# Mutations at the interface of a nanobody and a glutaredoxin domain

The target is a glutaredoxin domain-containing protein from Eubacteriales.

Target sequence: MMKLYGAPICSTCREVKQLLDDKGIPYEYIDITASTKDLRAFLAMRDSMPIYDAVKAEGRIGIPTFVWEDGSVTLDTDWLSAGGACTDC

Starting nanobody, numbered sequentially along its chain: EVQLVESGGGLVQPGGSLRLSCAASGFDLEYYFMSWVRQAPGKGLEWIGRISPADNTKYNPSLESLVTISRDNSKNTLYLQMNSLRAEDTATYYCARSLGPYSYSPEYFKYWGQGTTVTVSS

Predicted structure:
Amino acid sequence: MMKLYGAPICSTCREVKQLLDDKGIPYEYIDITASTKDLRAFLAMRDSMPIYDAVKAEGRIGIPTFVWEDGSVTLDTDWLSAGGACTDC
Amino acid sequence: EVQLVESGGGLVQPGGSLRLSCAASGFDLEYYFMSWVRQAPGKGLEWIGRISPADNTKYNPSLESLVTISRDNSKNTLYLQMNSLRAEDTATYYCARSLGPYSYSPEYFKYWGQGTTVTVSS
Repeated sequence: MMKLYGAPICSTCREVKQLLDDKGIPYEYIDITASTKDLRAFLAMRDSMPIYDAVKAEGRIGIPTFVWEDGSVTLDTDWLSAGGACTDC
Repeated sequence: EVQLVESGGGLVQPGGSLRLSCAASGFDLEYYFMSWVRQAPGKGLEWIGRISPADNTKYNPSLESLVTISRDNSKNTLYLQMNSLRAEDTATYYCARSLGPYSYSPEYFKYWGQGTTVTVSS
């Protein structure tokens, strides 16, 4: 099952959750603001993986993050109607 | 801007082999799920397979023995190797950038190439 790292205050995260629910795509939601355990898990990825280099340079958080069953990590949200620009996430 | 350009199509005899290429520009393909799909004349789209950012491949079970997807991230290029080709493999072949492993439907493919045509005929 794919994991979705996000936060309720992130509008893109809410939109992604809604679209996944509408399409019946199963996922495990991980709210990085709900526990230090989940925040540390997210930060471990963000601190070590090169896919986050641009995110860090732009001062962004890097959520939503998709972690797939095969271990792939992706950040792309281009299929969302809000577009790819998220200044707070 | 995001672009995908397929190449390598042509005429091949039954039993032959062919490698198709998909050159990507405007993004680094290594961070995305990438798929190959095909459309035979007068038919709908048929998903061939995909490769994940972790280099894991998944194929349409009916084609699994005939195809191999790979990529060269230094060239930002996706490949489809096809072997033991038959007349039924005649189609236009497309590469696509998609959301995750749910790349079976057109709604999951945001960017598409123009396609390259493969004709299998004696």

All structures and outcomes described here come from computational prediction of the interface, not from measurement.

## F33I and E107K

With F33I and E107K in the nanobody, predicted binding is much weaker. In the starting design, F33 of CDR1 rests against target W68 and T74, while E107 of CDR3 makes no lasting contact. The mutant cannot be placed reliably on the target, so the loss of the aromatic ring and the charge reversal both remain suspects. The starting design stays the current lead.

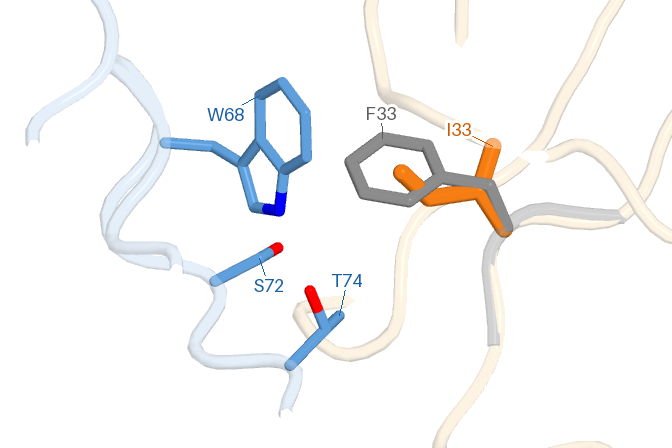
F33I with the mutant laid onto the earlier pose, showing the old side chain in gray, the new one in orange and target W68, S72 and T74 in blue. Each close-up shows one of several predicted models, with close polar atoms joined by dashes; a bond that most other predictions lack is treated as absent in the text.

## D28T and K110R

The pair D28T and K110R is predicted to be beneficial. Binder position 28, in CDR1, has no consistent partner before or after. In CDR3, K110 lies against target D78, whereas R110 hydrogen-bonds to its backbone, a role suited to arginine's broad donor group. Binder F33 also gains contact with target S72. Neither mutation can be credited alone, and both enter the current lead.

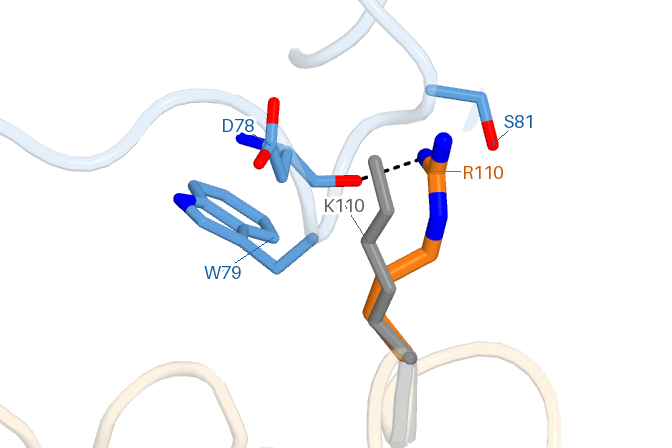
K110R beside target D78, W79 and S81.

## L99P

Predicted affinity increases with L99P in CDR3. The leucine touches target W68 and W79; the proline keeps only W79, while binder A54 picks up target D70. These contacts do not readily explain the gain. Proline's compact shape or restricted backbone may help the loop settle beside the tryptophans. The mutation is carried forward.

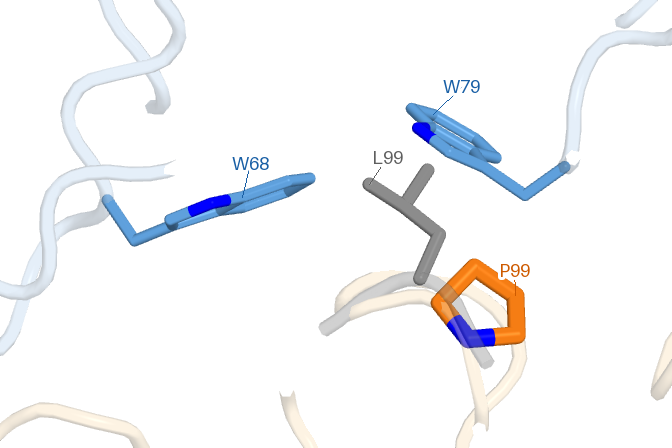
L99P next to target W68 and W79.

## Y31P

Y31P, in CDR1, is predicted to be strongly deleterious. The tyrosine lies against target P50 and I51 and hydrogen-bonds to the P50 backbone. The mutant docks differently, with its proline meeting target P26 instead. Proline has neither the reach nor the hydroxyl of tyrosine and may also bend the loop, any of which could release this anchor. The current lead keeps Y31.

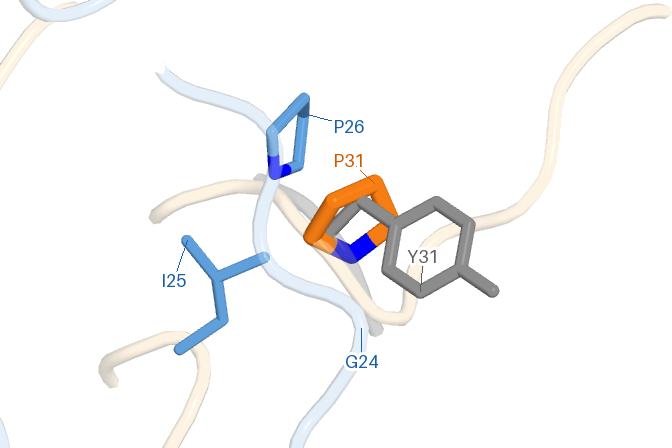
Y31P with the old binder laid onto the new pose, near target G24, I25 and P26.

## P99N

The mutation P99N is predicted to be neutral. Asparagine touches target W79 as proline does, although binder Y111 loses a hydrogen bond to target D78. Since a small polar residue serves about equally well here, the advantage over leucine may owe more to modest size than to proline's rigidity. P99 is retained.

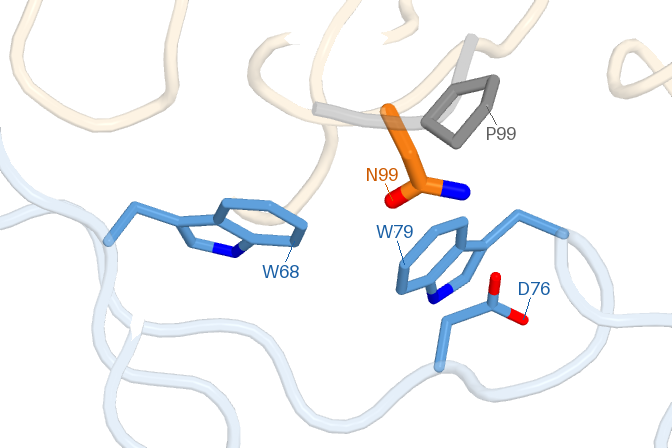
P99N with target W68, D76 and W79.

## P101F

With P101F in CDR3, predicted binding is stronger. The proline contacts target W68 and W79, and phenylalanine keeps both while extending to I25. A large aromatic ring plausibly covers this hydrophobic patch more fully.

Its neighbours adjust too: binder P99 now meets target W68, and binder Y108 meets target K23 and I25. In exchange, binder Y102 leaves target I25 and binder A54 leaves target D70. This mutant becomes the current lead.

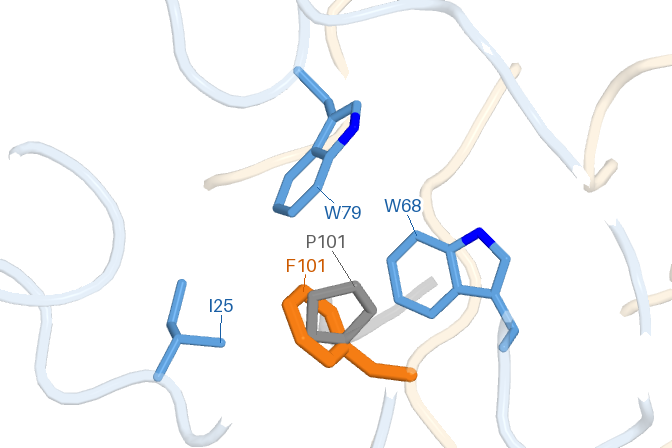
P101F among target I25, W68 and W79.

## P99L and F101A

Combining P99L with F101A lowers predicted affinity sharply. Both binder positions leave the target's tryptophans as the nanobody shifts: L99 settles against target S72, and A101 only grazes S72, V73 and T74. Binder Y108 loses target I25 and W79, and binder Y31 loses target P50. Removing the ring and enlarging residue 99 could each unseat CDR3, and this mutant does not separate the two. Neither is kept.

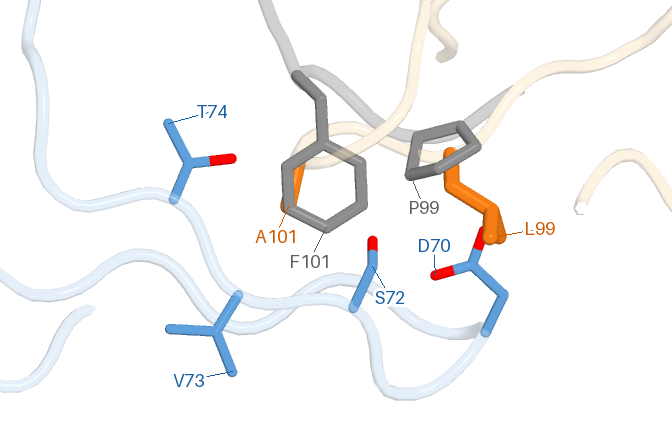
F101A and P99L with the old binder laid onto the new pose, near target D70, S72, V73 and T74.

## R110K

The reversion R110K is predicted to be tolerated, with essentially no change. In the current lead, R110 hydrogen-bonds to the backbone of target D78 and W79, leans on W79 and hydrogen-bonds to S81. Lysine preserves the W79 packing and the S81 bond, and binder Y111 gains packing against target D78.

Arginine's bonds to the D78 and W79 backbone thus seem dispensable in this setting, a caution against crediting them for the earlier gain with D28T. The current lead retains R110.

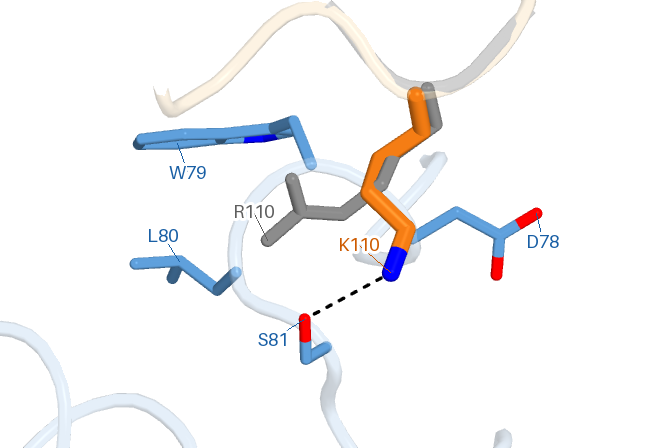
R110K alongside target D78, W79, L80 and S81.

## R97E and Y111N

Together, the CDR3 mutations R97E and Y111N are predicted to be severely damaging. Target D78 forms a salt bridge with binder R97 and a hydrogen bond with binder Y111. In the mutant, E97 brings a negative charge close to target D76, and N111 finds no stable partner. Binder P99 also loses target W68, and binder Y108 loses target K23 and I25. Repulsion at this acidic patch is a likely contributor, though the two effects are not isolated. The pair is discarded.

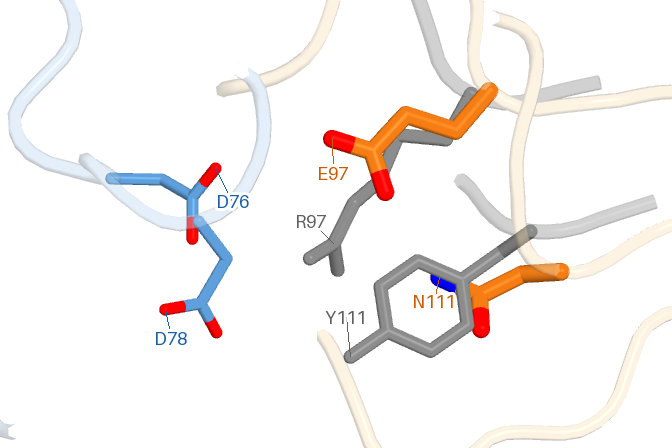
R97E and Y111N near target D76 and D78.

## P99L

Predicted affinity is far lower with P99L alone. Proline contacts target W68 and W79, but leucine holds only W79. Binder F101 moves off target I25 and W79 toward the acidic E69 and D70, poor partners for a phenyl ring, and binder Y108 also loses I25. A new salt bridge from binder R97 to target D76 does not compensate. The bulkier leucine appears to displace its aromatic neighbours, so P99 stays.

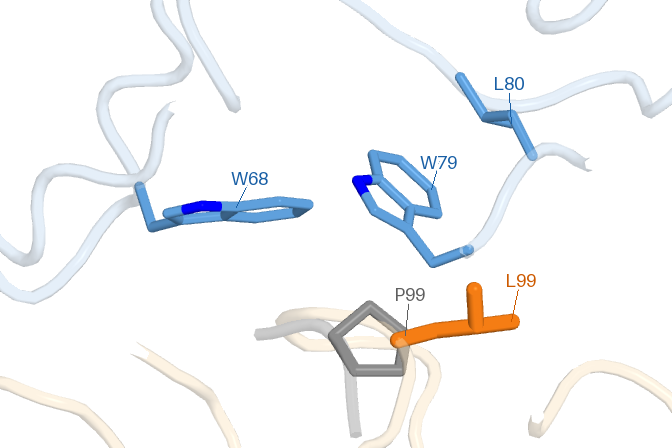
P99L beside target W68, W79 and L80.

## P53F and P99L

When P53F accompanies P99L, predicted binding is much weaker. In the current lead, P53 of CDR2 sits against target S72, and P99 against the target's tryptophans. The mutant yields no dependable docking arrangement, so its contacts cannot be read. Because P99L alone is already predicted to be very damaging, the result says little about phenylalanine at 53. Both mutations are dropped.

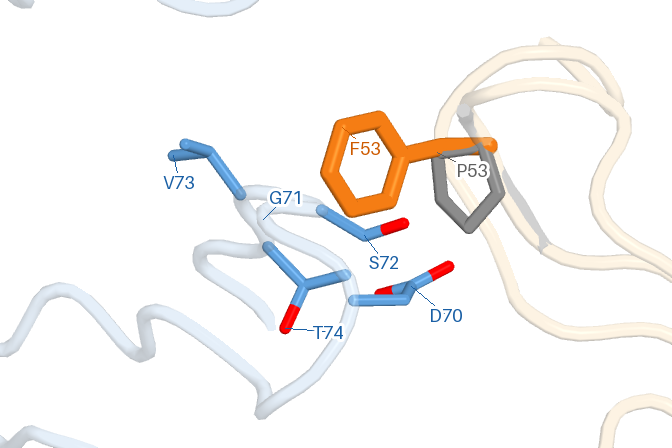
P53F with the mutant laid onto the earlier pose, near target D70, G71, S72, V73 and T74.

## A54G and Y102R

The double mutation A54G and Y102R is predicted to be highly deleterious. A54 in CDR2 nestles against target S72 and makes a backbone hydrogen bond to it, whereas glycine scarcely reaches it. In CDR3, Y102 has no persistent contact, and R102 only brushes target E69.

Binder R50 gains a salt bridge to target D70, but binder N56 loses its hold on D70 and binder S52 its hydrogen bond to target S72. Glycine's flexibility may loosen this polar network, although the arginine could also contribute. The current lead is unchanged.

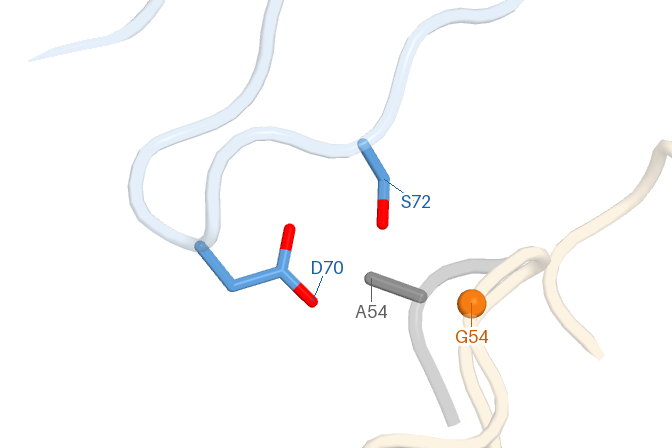
A54G next to target D70 and S72.

## Y32N

Predicted affinity decreases with Y32N in CDR1. The tyrosine lies against target D76, which the shorter asparagine hardly meets. Binder R97 gains a salt bridge to D76, yet binder P99 loses target W68 and binder Y108 loses target K23 and I25. The ring may therefore help position CDR3 as well as supplying its own contact. Y32 is kept.

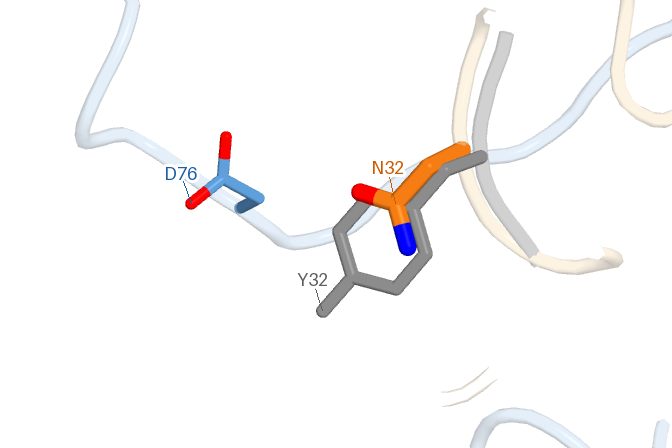
Y32N beside target D76.

## Y108F

Y108F leaves predicted affinity about the same. Either ring at this CDR3 position rests on target K23, I25 and W79. The contact apparently depends on the aromatic surface, with little help from the hydroxyl. The current lead continues with tyrosine.

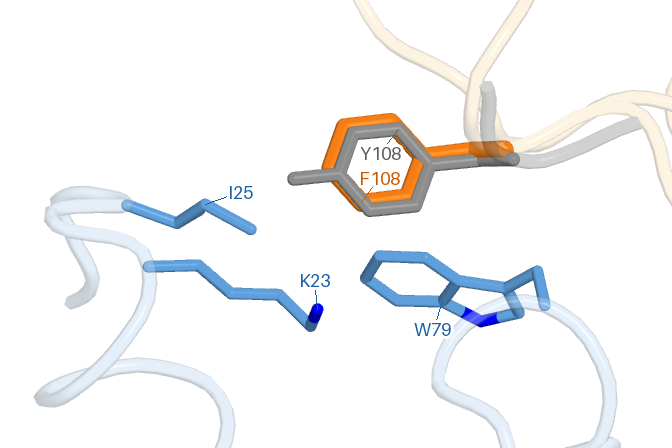
Y108F with target K23, I25 and W79.

## Y31I

For Y31I, predicted binding is weaker. Tyrosine spans target P50 and I51, while isoleucine reaches only I51. Hydrophobic character alone seems insufficient: as with proline at this position, the replacement lacks a long, flat side chain to lay against the target's P50 ring. The mutation is not adopted.

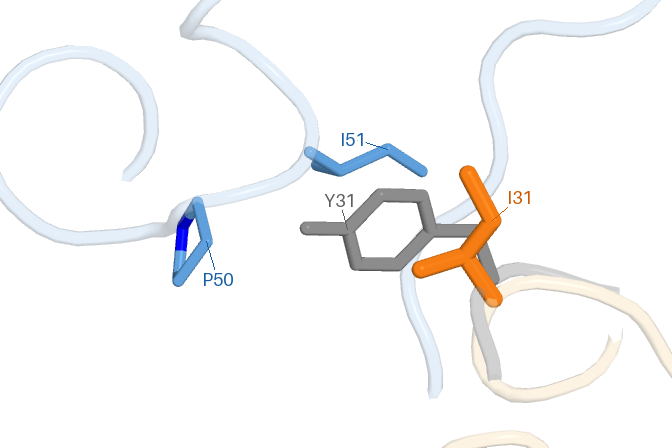
Y31I near target P50 and I51.

## F101P and R110K

Restoring two starting residues with F101P and R110K is predicted to be deleterious. P101 retains target W68 and W79 but misses I25, and K110 trades arginine's hydrogen bonds for a glancing contact with target D78. Binder Y102 moves onto target I25 and W79, while binder Y108 loses K23 and I25 and binder P99 loses W68.

The single mutants point to the missing phenylalanine as the likelier cause, since P101F is predicted to be advantageous and R110K neutral. Neither reversion is retained.

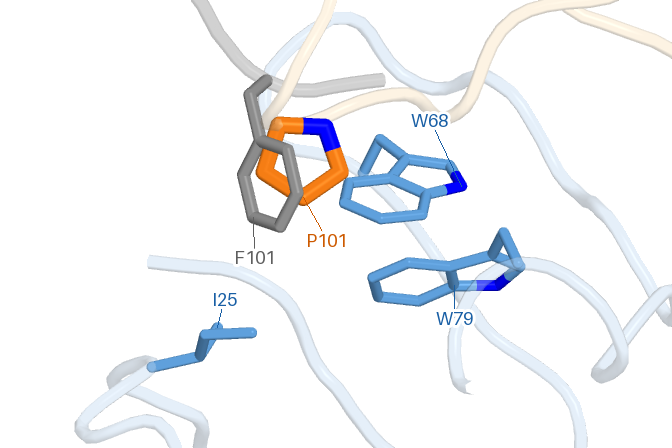
F101P among target I25, W68 and W79.

## P53M

With P53M in CDR2, predicted affinity decreases greatly. Methionine keeps the contact with target S72 and adds V73, but the nanobody shifts. Binder Y31 loses target I51, binder Y32 loses target D76, and binder S52 loses its hydrogen bond to target S72.

New contacts form from binder F101, Y102 and R110 to target D70, E69 and D78 respectively, without making up the loss. Proline probably holds CDR2 in a shape that fits the target strand, and it is retained.

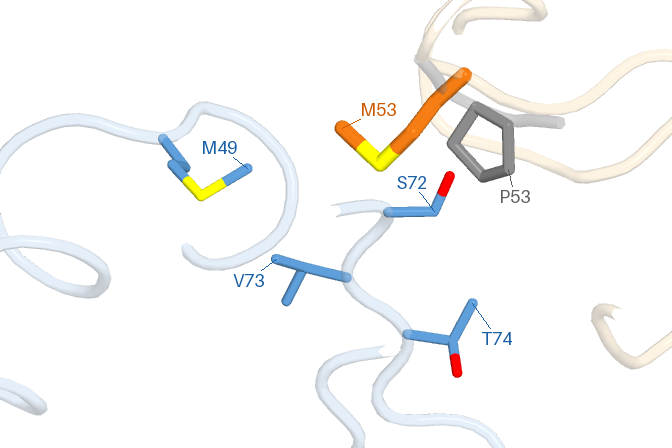
P53M beside target M49, S72, V73 and T74.

## The design carrying D28T, L99P, P101F and K110R

The best design overall combines D28T, L99P, P101F and K110R. Its interface is modelled with confidence, and its predicted binding is much stronger than that of the starting nanobody.

Final sequence: EVQLVESGGGLVQPGGSLRLSCAASGFTLEYYFMSWVRQAPGKGLEWIGRISPADNTKYNPSLESLVTISRDNSKNTLYLQMNSLRAEDTATYYCARSPGFYSYSPEYFRYWGQGTTVTVSS

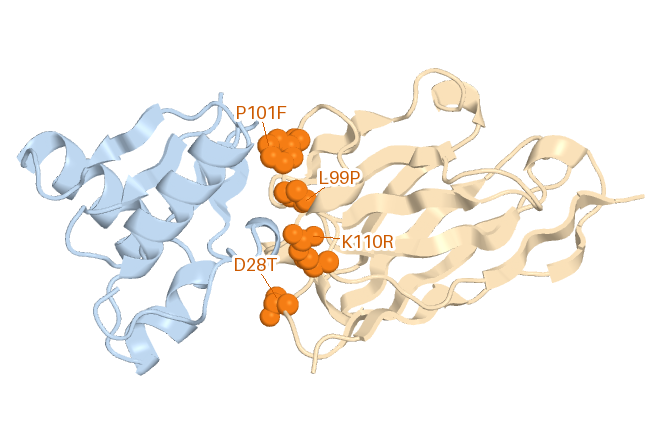
The whole final complex, with the target in pale blue, the binder in pale orange and the side chains that differ from the start as orange spheres.

## What this target wants from a binder

The predictions favor aromatic cover for the hydrophobic patch formed by target I25, W68 and W79. CDR3 supplies it with phenylalanine at 101 and either tyrosine or phenylalanine at 108. Binder position 99 does best with a compact residue: proline is favored over leucine, and asparagine is tolerated, though tested only before F101 is introduced.

Around the target's acidic D76 and D78, the favored arrangement is a positive charge at binder 97, a tyrosine ring at 32 and a hydrogen-bonding tyrosine at 111, although 97 and 111 are tested only together. With F101 present, either arginine or lysine serves at 110.

At target D70 and S72, the models favor leaving CDR2 intact, with hydrogen bonds from S52, N56 and the backbone of A54, and proline at 53. In CDR1 they favor tyrosine at 31 across target P50 and I51. Binder F33 covers target W68, S72 and T74, but its separate contribution is untested.

The changes to avoid are leucine at binder 99, methionine at 53, removal of the aromatic rings at 31, 32 or 101, and probably a negative charge at 97. An added salt bridge does not rescue predicted affinity in the mutants that also lose aromatic packing or CDR2 hydrogen bonds.